# Mutating an antibody against a RelE/ParE family toxin

The surface covered by this antibody combined helices, strands and loops, with charged and polar side chains set among hydrophobic ones. It belonged to a type II toxin-antitoxin system RelE/ParE family toxin from Flavobacteriales. All structures and binding outcomes here were computational estimates, and none was measured.

The target sequence: MRIEWRDKALEELQGIYDYIYIKSPQNAENMLNEILALAESLVDFPFKFPKEPYYNQDNTRFAIKWSYKMIYRVEKERIIIVRVFDCRQNPNKLQK

The starting antibody Fv: VH: QVQLQESGPGLVKPSQTLSLTCSFSGFSLSTSEVDVGWIRQPSGKGLEWLAYIRYDGSTVYNPSLKSRLTISKDTSKNQVSLKITSVTAADTAVYFCARLTNKGFDYWGQGTLVTVSS VL: DIQMTQSTSSLSASVGDRVTITCRASQRIFFNLAWYQQKPGKAVKLLIYYASRLHSGVPSRFSGSGSGTDYTLTISSLQQEDFATYFCQQDRSSTFTFGQGTKLEIK

Co-folded model of the target and the binder:
């Protein structure tokens, strides 16, 4: 099973990385490594994390690491990382 | 232990079809986590990715070469094959097969030289 | 297609040196970058994936960094076995492209 990243998820993760990097390059690298490790862990147990309530689809799930929420979709041969954002932000940011 | 080995004709005449076989051990294409791909390297030049094939038989090709490439598998023999039609001197290279995962091409064969010459 | 450029085709260095090899993408690729080591007569080895993650069994003297379009592979203290050609590769798109390679030679 392959992990793919949607462009919006990559842009969001890059933005988080860049923001942290200003204050601490080491903390930015630690954040990135942990988020990538979380994404890699989905291959073993794709459904271990809860269904995402706004999407309300059995195959769309979310995982949390620190204050960051990762939304992903499980497909037959791949897992698609759809979003990565800071949960402390306004919940209305999930609206497209 | 993951191992891959290429076999090919060594010498092919221009305009003919080049056929390559990758034999591998230590993994199976029956898993959804791994694919097998082909990469080539002309003498003194860089690497060029050609194609990969998944366990379900789906294929992805380098767009610049797609019309001449065919990748296929024999899961029961742990083999993947590549054909390149209408070869020219530009197809002279060392050809590698490699295992593809979400981390990249993590295990490679040693390569096989193919020379296109009349 | 995303082109990968390794502007330096060869470097000369001595055992114990700190070496940096650069790679630039024609457009933004973030962490979707891998580094490979090639030695004559040997199988190519994956060193770094996701721009900065060490592949299993790779010595800790290797490190990768970079973001956006500019990436580096660093060898903190060069060993005799590290003289090889190094390639970067992008997987941001479904089509993979490699840099031209940087040959690391004994000074």
């Amino acid at each position: 099973m392959r992990i793919e990243w949607r462009d919006k998820a990559l842009e969001e993760l890059q933005g988080i990385y860049d923001y942290i990097y200003i204050k601490s390059p080491q903390n930015a690298e630690n954040m990135l490594n942990e988020i990538l490790a979380l994404a890699e862990s989905l291959v073993d147990f794709p459904f271990k994390f809860p269904k995402e309530p706004y999407y309300n689809q059995d195959n769309t799930r979310f995982a949390i690491k620190w204050s960051y929420k990762m939304i992903y979709r499980v497909e037959k041969e791949r897992i698609i990382i759809v979003r990565v954002f800071d949960c402390r932000q306004n919940p209305n940011k999930l609206q497209k | 232990q993951v191992q891959l080995q290429e076999s090919g004709p060594g010498l092919v005449k221009p305009s003919q079809t080049l056929s390559l076989t990758c034999s591998f051990s230590g993994f199976s294409l029956s898993t959804s986590e791994v694919d097998v791909g082909w990469i080539r390297q002309p003498s003194g030049k860089g690497l060029e990715w050609l194609a990969y094939i998944r366990y379900d038989g789906s294929t992805v090709y380098n767009p610049s070469l797609k019309s001449r490439l065919t990748i296929s598998k024999d899961t029961s023999k742990n083999q993947v094959s590549l054909k390149i039609t209408s070869v020219t001197a530009a197809d002279t290279a060392v050809y590698f097969c490699a295992r593809l995962t979400n981390k990249g091409f993590d295990y490679w064969g040693q390569g096989t030289l193919v020379t296109v010459s009349s | 297609d995303i082109q990968m450029t390794q502007s330096t085709s060869s470097l000369s260095a001595s055992v114990g040196d700190r070496v940096t090899i650069t790679c630039r993408a024609s457009q933004r690729i973030f962490f979707n970058l891998a580094w490979y080591q090639q030695k004559p007569g040997k199988a190519v080895k994956l060193l770094i994936y996701y721009a900065s993650r060490l592949h299993s069994g790779v010595p800790s003297r290797f490190s990768g960094s970079g973001s956006g379009t500019d990436y580096t592979l660093t060898i903190s203290s060069l060993q005799q076995e590290d003289f090889a050609t190094y390639f970067c590769q992008q997987d941001r798109s479904s089509t993979f492209t490699f840099g031209q390679g940087t040959k690391l030679e004994i000074k």

Residues were numbered sequentially along each chain, without an antibody numbering scheme. Those labelled heavy or light belonged to the binder, and all others to the target. Each step mutated the template, meaning the best design so far. The first template was the starting Fv, which the model could not place reliably on the toxin.

1. The first step combined R to K at light position 28 (CDR-L1) with F to D at light position 96 (CDR-L3). Predicted affinity was lower, and both were dropped. One mutation kept a positive charge and the other traded an aromatic ring for an acid, but without a dependable pose before or after, contacts could not explain the result.

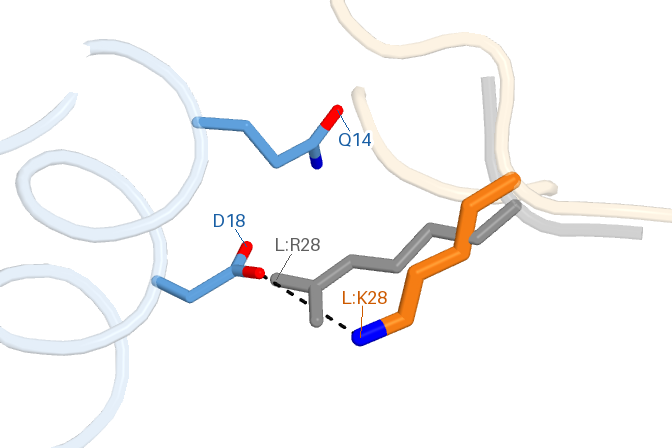
R to K at light position 28 with target Q14 and D18, the old binder laid onto the new pose; in close-ups the old side chain is gray, the new one orange and target residues blue. Dashes in these pictures mark polar contacts in a single prediction; the text goes by what most predictions agree on, which may be fewer bonds.

2. L to W at heavy position 100 (CDR-H3) came with F to M at light position 31 (CDR-L1). The pair was computed to be unfavorable, so the template stood. The binding geometry remained uncertain, and the effect of the bulkier tryptophan could not be separated from that of the flexible methionine.

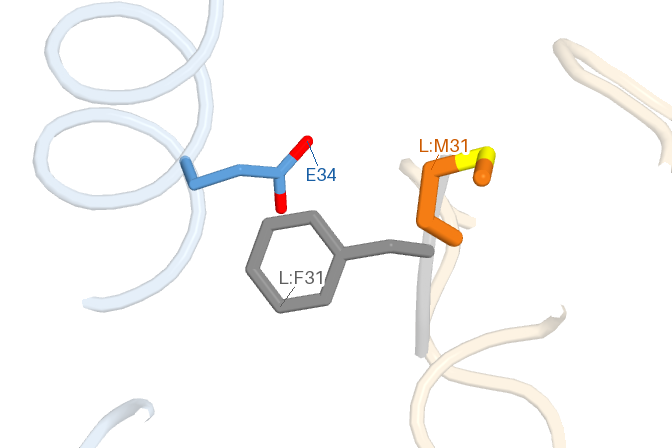
F to M at light position 31 with target E34, the old binder laid onto the new pose.

3. D to Q at heavy position 35, in CDR-H1, was expected to hurt binding and was not kept. It replaced a short acid with a longer, neutral amide. The model still found no convincing placement, leaving the cause unclear.

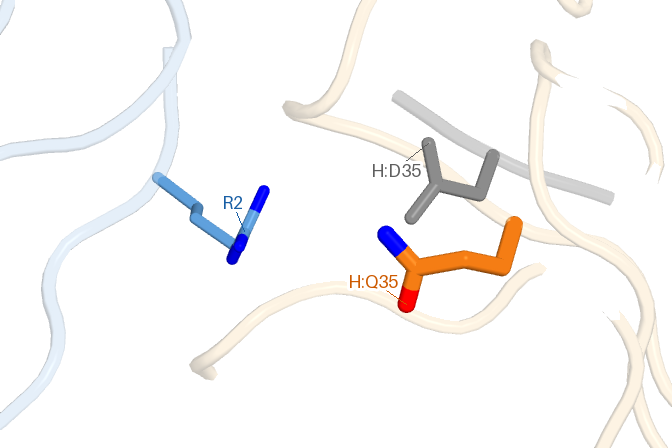
D to Q at heavy position 35, shown with target R2.

4. F to Y at light position 30, in CDR-L1, made the antibody more likely to bind, by the model, and gave a new template. Where the pose had been uncertain, light Y30 now rested against L10, E11 and Q14 on a target helix. Tyrosine plausibly suited this mixed patch, offering a ring to the leucine and a more polar edge to its neighbors, although no hydrogen bond was seen from the added hydroxyl.

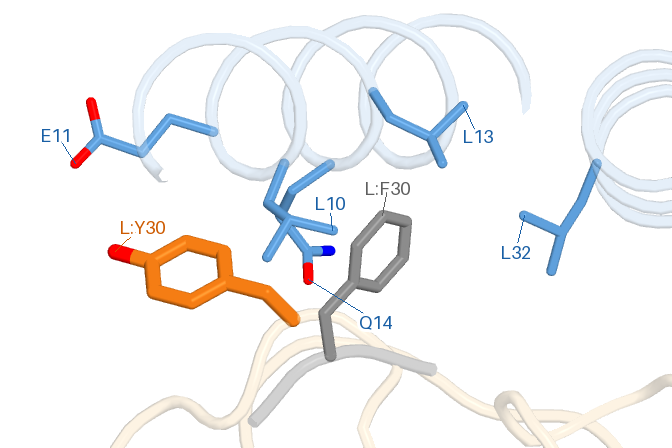
F to Y at light position 30, shown with target L10, E11, L13, Q14 and L32.

5. With E to K at heavy position 33, in CDR-H1, predicted affinity was higher, and the mutation was carried forward. The glutamate had hydrogen-bonded to the backbone of target M1, whereas the lysine only grazed that residue. Meanwhile, heavy N102 gained a hydrogen bond to the M1 backbone. The benefit of the charge reversal may therefore have been indirect, arising from how the loops settled around the start of the target chain.

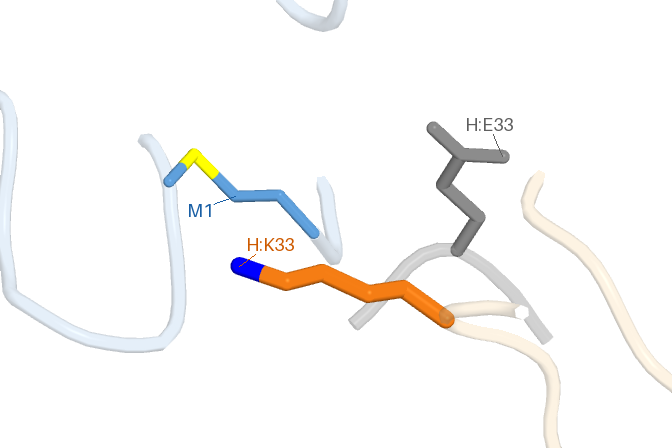
E to K at heavy position 33 with target M1, the old binder laid onto the new pose.

6. R to L at heavy position 54, in CDR-H2, was computed to be unfavorable and was discarded. The arginine had sat close to another positive charge, target R2. Leucine removed that apparent repulsion and lay against R2, so the local contacts did not account for the loss.

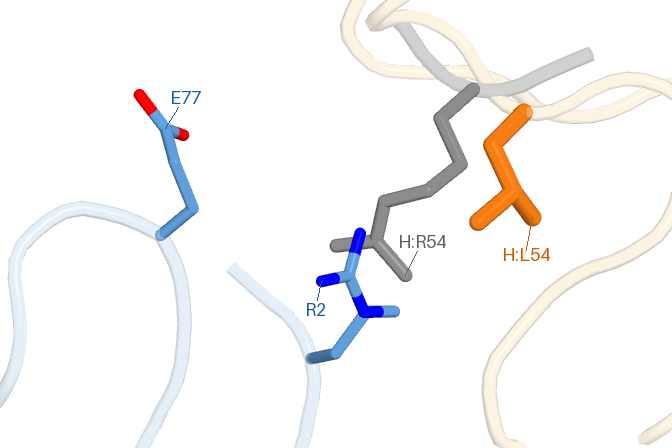
R to L at heavy position 54, shown with target R2 and E77.

7. R to E at light position 53, in CDR-L2, left predicted affinity far lower. The arginine had hydrogen-bonded to the backbone of target N33, stretched across L36 and A37, and formed a salt bridge with E40. With glutamate, the model no longer settled on a pose. Putting an acid opposite E40 probably turned attraction into repulsion, and the template kept its arginine.

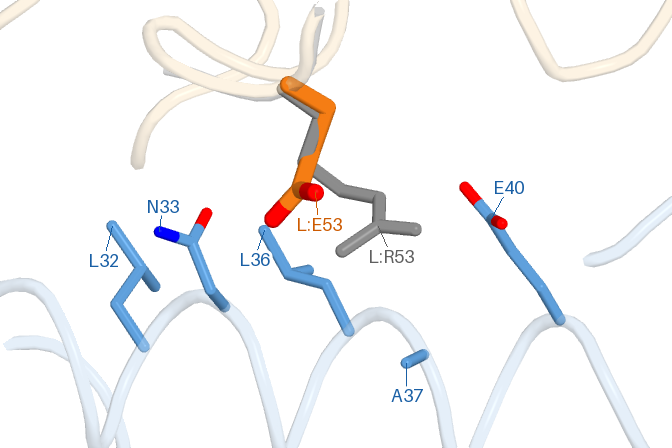
R to E at light position 53 with target L32, N33, L36, A37 and E40, the variant laid onto the earlier design's pose.

8. R to Y at light position 92, in CDR-L3, was expected to help and joined the template. A salt bridge with target D7 became a hydrogen bond, while contact with L10 remained. The ring may have made a better neighbor for the leucine than a flexible, charged side chain, while tyrosine still gave the aspartate a polar partner.

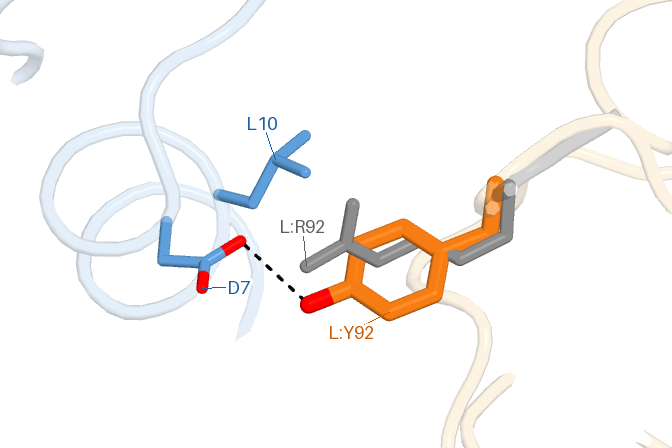
R to Y at light position 92, shown with target D7 and L10.

9. After N to I at heavy position 102, in CDR-H3, the model rated the antibody far less likely to bind, and the mutation was rejected. Asparagine had hydrogen-bonded to the backbone of target M1 and I3 while nestling against R2 and I3. The isoleucine variant had no trustworthy pose. A hydrocarbon side chain cannot satisfy exposed backbone groups, which suggested that this site needed some polarity.

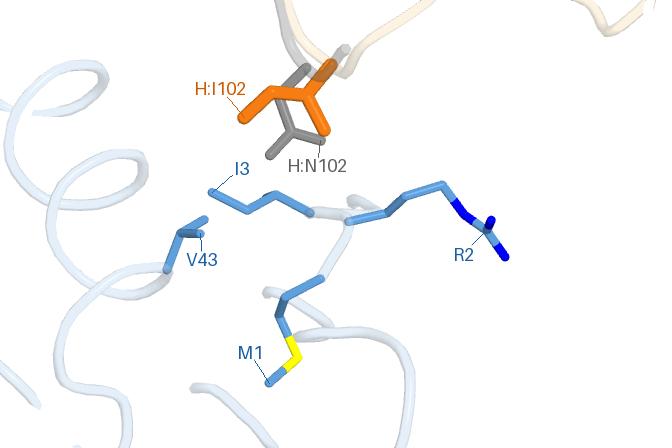
N to I at heavy position 102, shown with target M1, R2, I3 and V43.

10. R to N at heavy position 54 lowered predicted affinity, leaving the template unchanged. The arginine had leaned against target R2 despite their shared charge, and the shorter asparagine hardly reached it. Lost contact could not be the whole explanation at this position, since leucine had touched R2 and was also unfavorable.

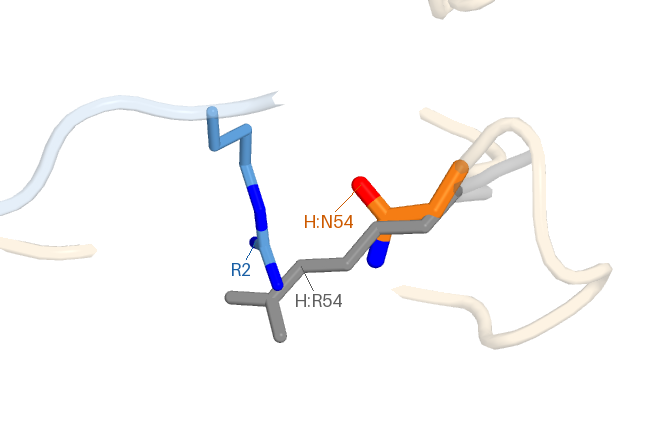
R to N at heavy position 54, shown with target R2.

11. Y to R at heavy position 55 (CDR-H2) was paired with R to V at light position 53. Together they were computed to be strongly unfavorable, and neither was kept. Heavy R55 made a salt bridge with target E77 in place of tyrosine's hydrogen bonds and close contact. Light V53 only brushed N33 and L36, giving up arginine's bonds to N33 and E40. Elsewhere, light Y49 lost its hydrogen bond to E40, and light R28 its contact with Q14. Losing light R53 was a plausible cause given step 7, though the heavy mutation could also have contributed.

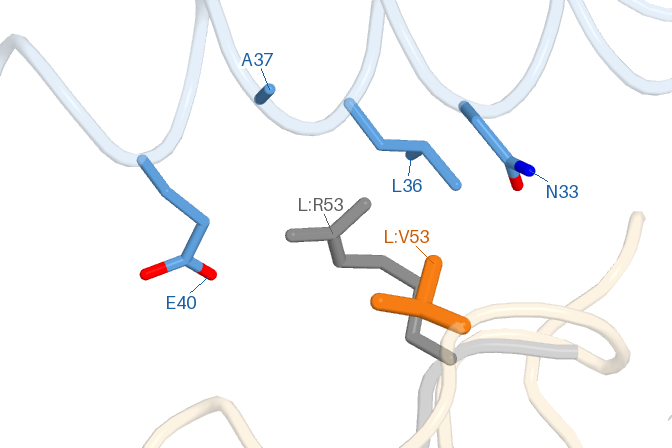
R to V at light position 53, shown with target N33, L36, A37 and E40.

12. This step joined R to Q at heavy position 54 with N to V at heavy position 102. Predicted affinity fell sharply, and the template stayed as it was. Heavy R54 had touched target R2 and heavy N102 had bonded to the neighboring backbone, but the variant could not be placed with confidence. Both mutations resembled earlier unfavorable ones, so neither could take the blame alone.

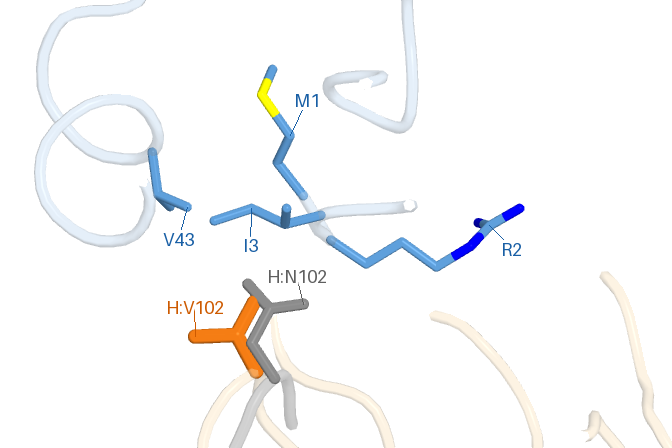
N to V at heavy position 102, shown with target M1, R2, I3 and V43.

13. N to Y at heavy position 102 was computed to be favorable and entered the template. Tyrosine gave up asparagine's hydrogen bonds to the target backbone but stayed against I3, reached E40 and V43, and hydrogen-bonded to E40. Heavy Y55 lost a hydrogen bond to E77 along the way. Unlike isoleucine or valine, tyrosine offered hydrophobic surface together with a polar group, which may explain the difference.

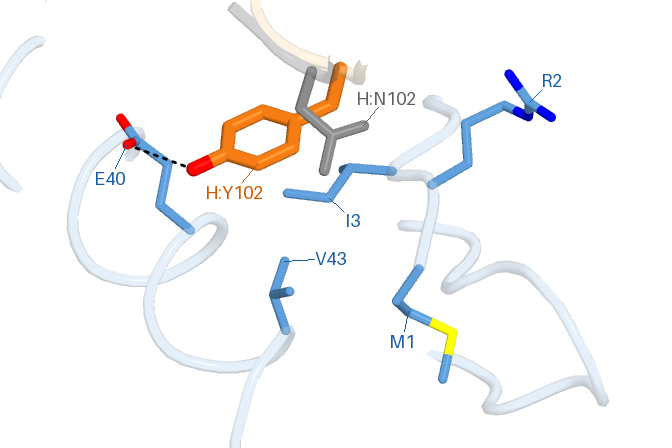
N to Y at heavy position 102, shown with target M1, R2, I3, E40 and V43.

14. In CDR-H2, Y to F at heavy position 55 came with D to S at heavy position 56. Predicted affinity was higher, and both were carried forward. The tyrosine had touched target E77, while phenylalanine also met M1 and K76. Serine replaced an acid close to E77 with a hydrogen bond to it. Heavy R54 gained salt bridges with E4 and E77, although heavy D35 lost its bridge with R2 and light S67 its contact with Y17. Relief of repulsion around E77 was a reasonable explanation, but neither mutation was tested alone.

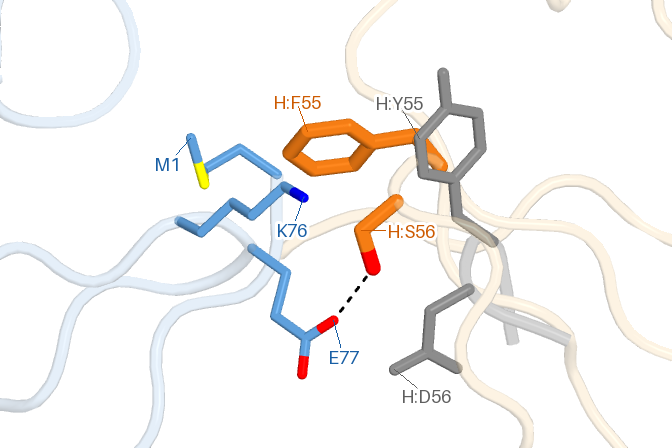
Y to F at heavy position 55 and D to S at heavy position 56, shown with target M1, K76 and E77.

15. Y to I at heavy position 102 was expected to hurt badly, so tyrosine stayed. Isoleucine still touched target I3, E40 and V43, and added R2, but the hydrogen bond between the binder's backbone and that of M1 disappeared. Heavy R54 also lost its salt bridge with E4, and light Y30 its contact with E11. As in step 9, hydrophobic bulk alone seemed insufficient here.

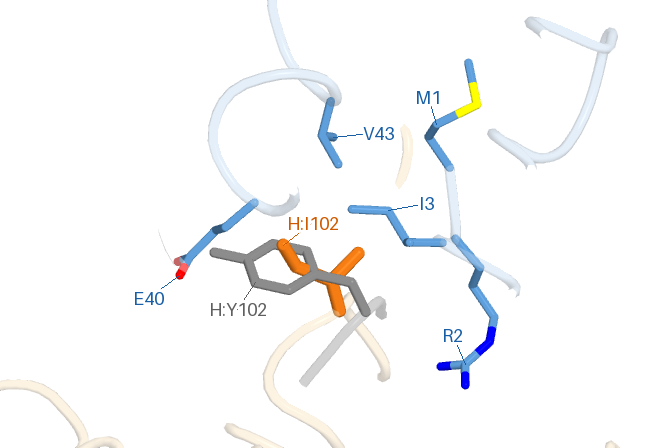
Y to I at heavy position 102, shown with target M1, R2, I3, E40 and V43.

16. S to H at heavy position 58, in CDR-H2, left predicted affinity about the same, and the template retained serine. Both residues hydrogen-bonded to target E77. Histidine also pressed against that glutamate, but the extra contact brought no evident benefit.

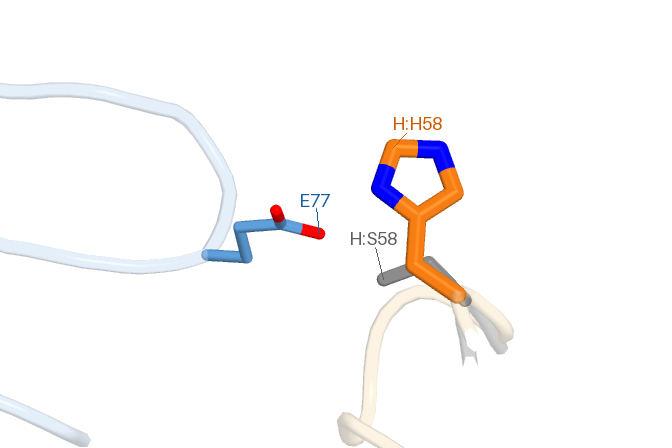
S to H at heavy position 58, shown with target E77.

17. S to N at light position 52 (CDR-L2) and D to L at light position 91 (CDR-L3) together made binding less likely, by the model, and were dropped. Serine had only skimmed target E29 and L32, whereas asparagine hydrogen-bonded to E29 and N33 and lay against L32. Light L91, however, lost aspartate's salt bridge with R2 and found no lasting contact, while heavy R54 lost its bridges with E4 and E77. The lost charge pairs may have outweighed the new hydrogen bonds, though the mutations' separate effects were unknown.

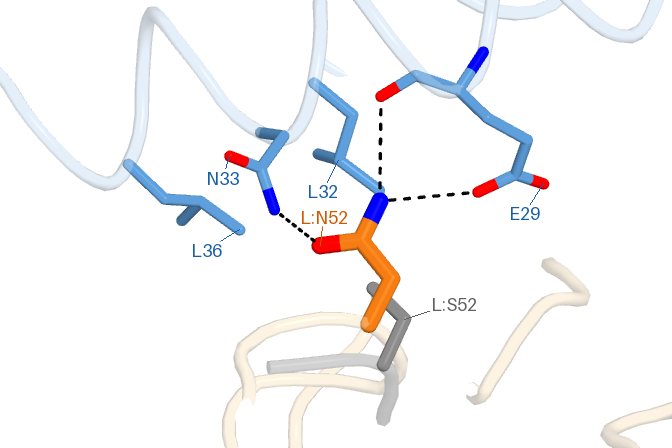
S to N at light position 52, shown with target E29, L32, N33 and L36.

18. Y to T at heavy position 102 was computed to be roughly neutral, and tyrosine remained in the template. Threonine gave up the contacts with target M1, E40 and V43, but stayed against I3 and hydrogen-bonded to its backbone. Target R2 gained a hydrogen bond from heavy Y52 while losing its bonds with heavy T101 and light D91. Because threonine is branched like valine and isoleucine but carries a hydroxyl, the result suggested that polarity mattered more here than size or branching.

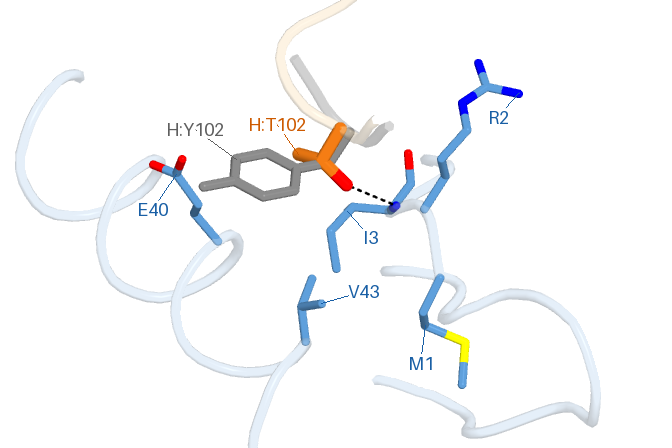
Y to T at heavy position 102, shown with target M1, R2, I3, E40 and V43.

The best design overall was the template from step 14, carrying heavy K33, F55, S56 and Y102 with light Y30 and Y92. Its predicted affinity was far higher than that of the starting Fv, and its interface was modelled with confidence.

The final sequences: VH: QVQLQESGPGLVKPSQTLSLTCSFSGFSLSTSKVDVGWIRQPSGKGLEWLAYIRFSGSTVYNPSLKSRLTISKDTSKNQVSLKITSVTAADTAVYFCARLTYKGFDYWGQGTLVTVSS VL: DIQMTQSTSSLSASVGDRVTITCRASQRIYFNLAWYQQKPGKAVKLLIYYASRLHSGVPSRFSGSGSGTDYTLTISSLQQEDFATYFCQQDYSSTFTFGQGTKLEIK

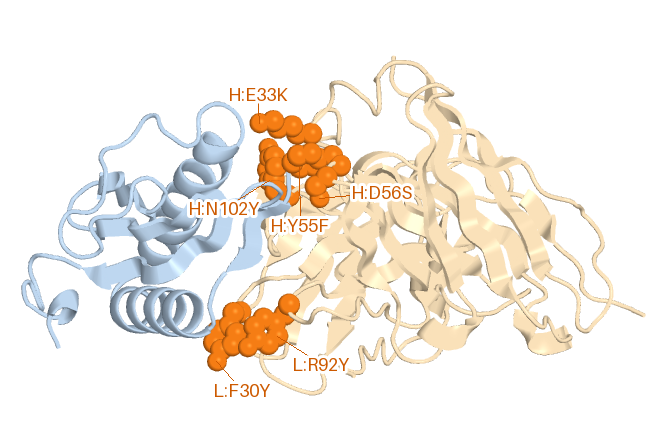
The whole final complex, with the target pale blue, the binder pale orange and side chains that differ from the start as orange spheres.

Along the target's helices, the predictions favored aromatic side chains from the light chain: Y30 against target L10, E11 and Q14, and Y92 against target D7 and L10. Light F31, Y49 and Y50 extended that surface, though none was tested alone. Arginine was favored at light position 53, where it could span the target from N33 to E40, and an acid there was strongly disfavored.

At the start of the target chain, the predictions favored a side chain capable of hydrogen bonding at heavy position 102. Tyrosine and threonine fared about equally, while every variant with isoleucine or valine fared far worse. Lysine was preferred to glutamate at heavy position 33, and light D91 supplied an acidic partner for target R2.

Around target E77, the favored arrangement combined heavy F55 with a neutral serine at heavy position 56, a hydrogen-bonding residue at heavy position 58 and arginine at heavy position 54. The predictions argued against placing acids beside target E40 and, more tentatively, E77, and against replacing heavy R54 merely because another positive charge lay nearby.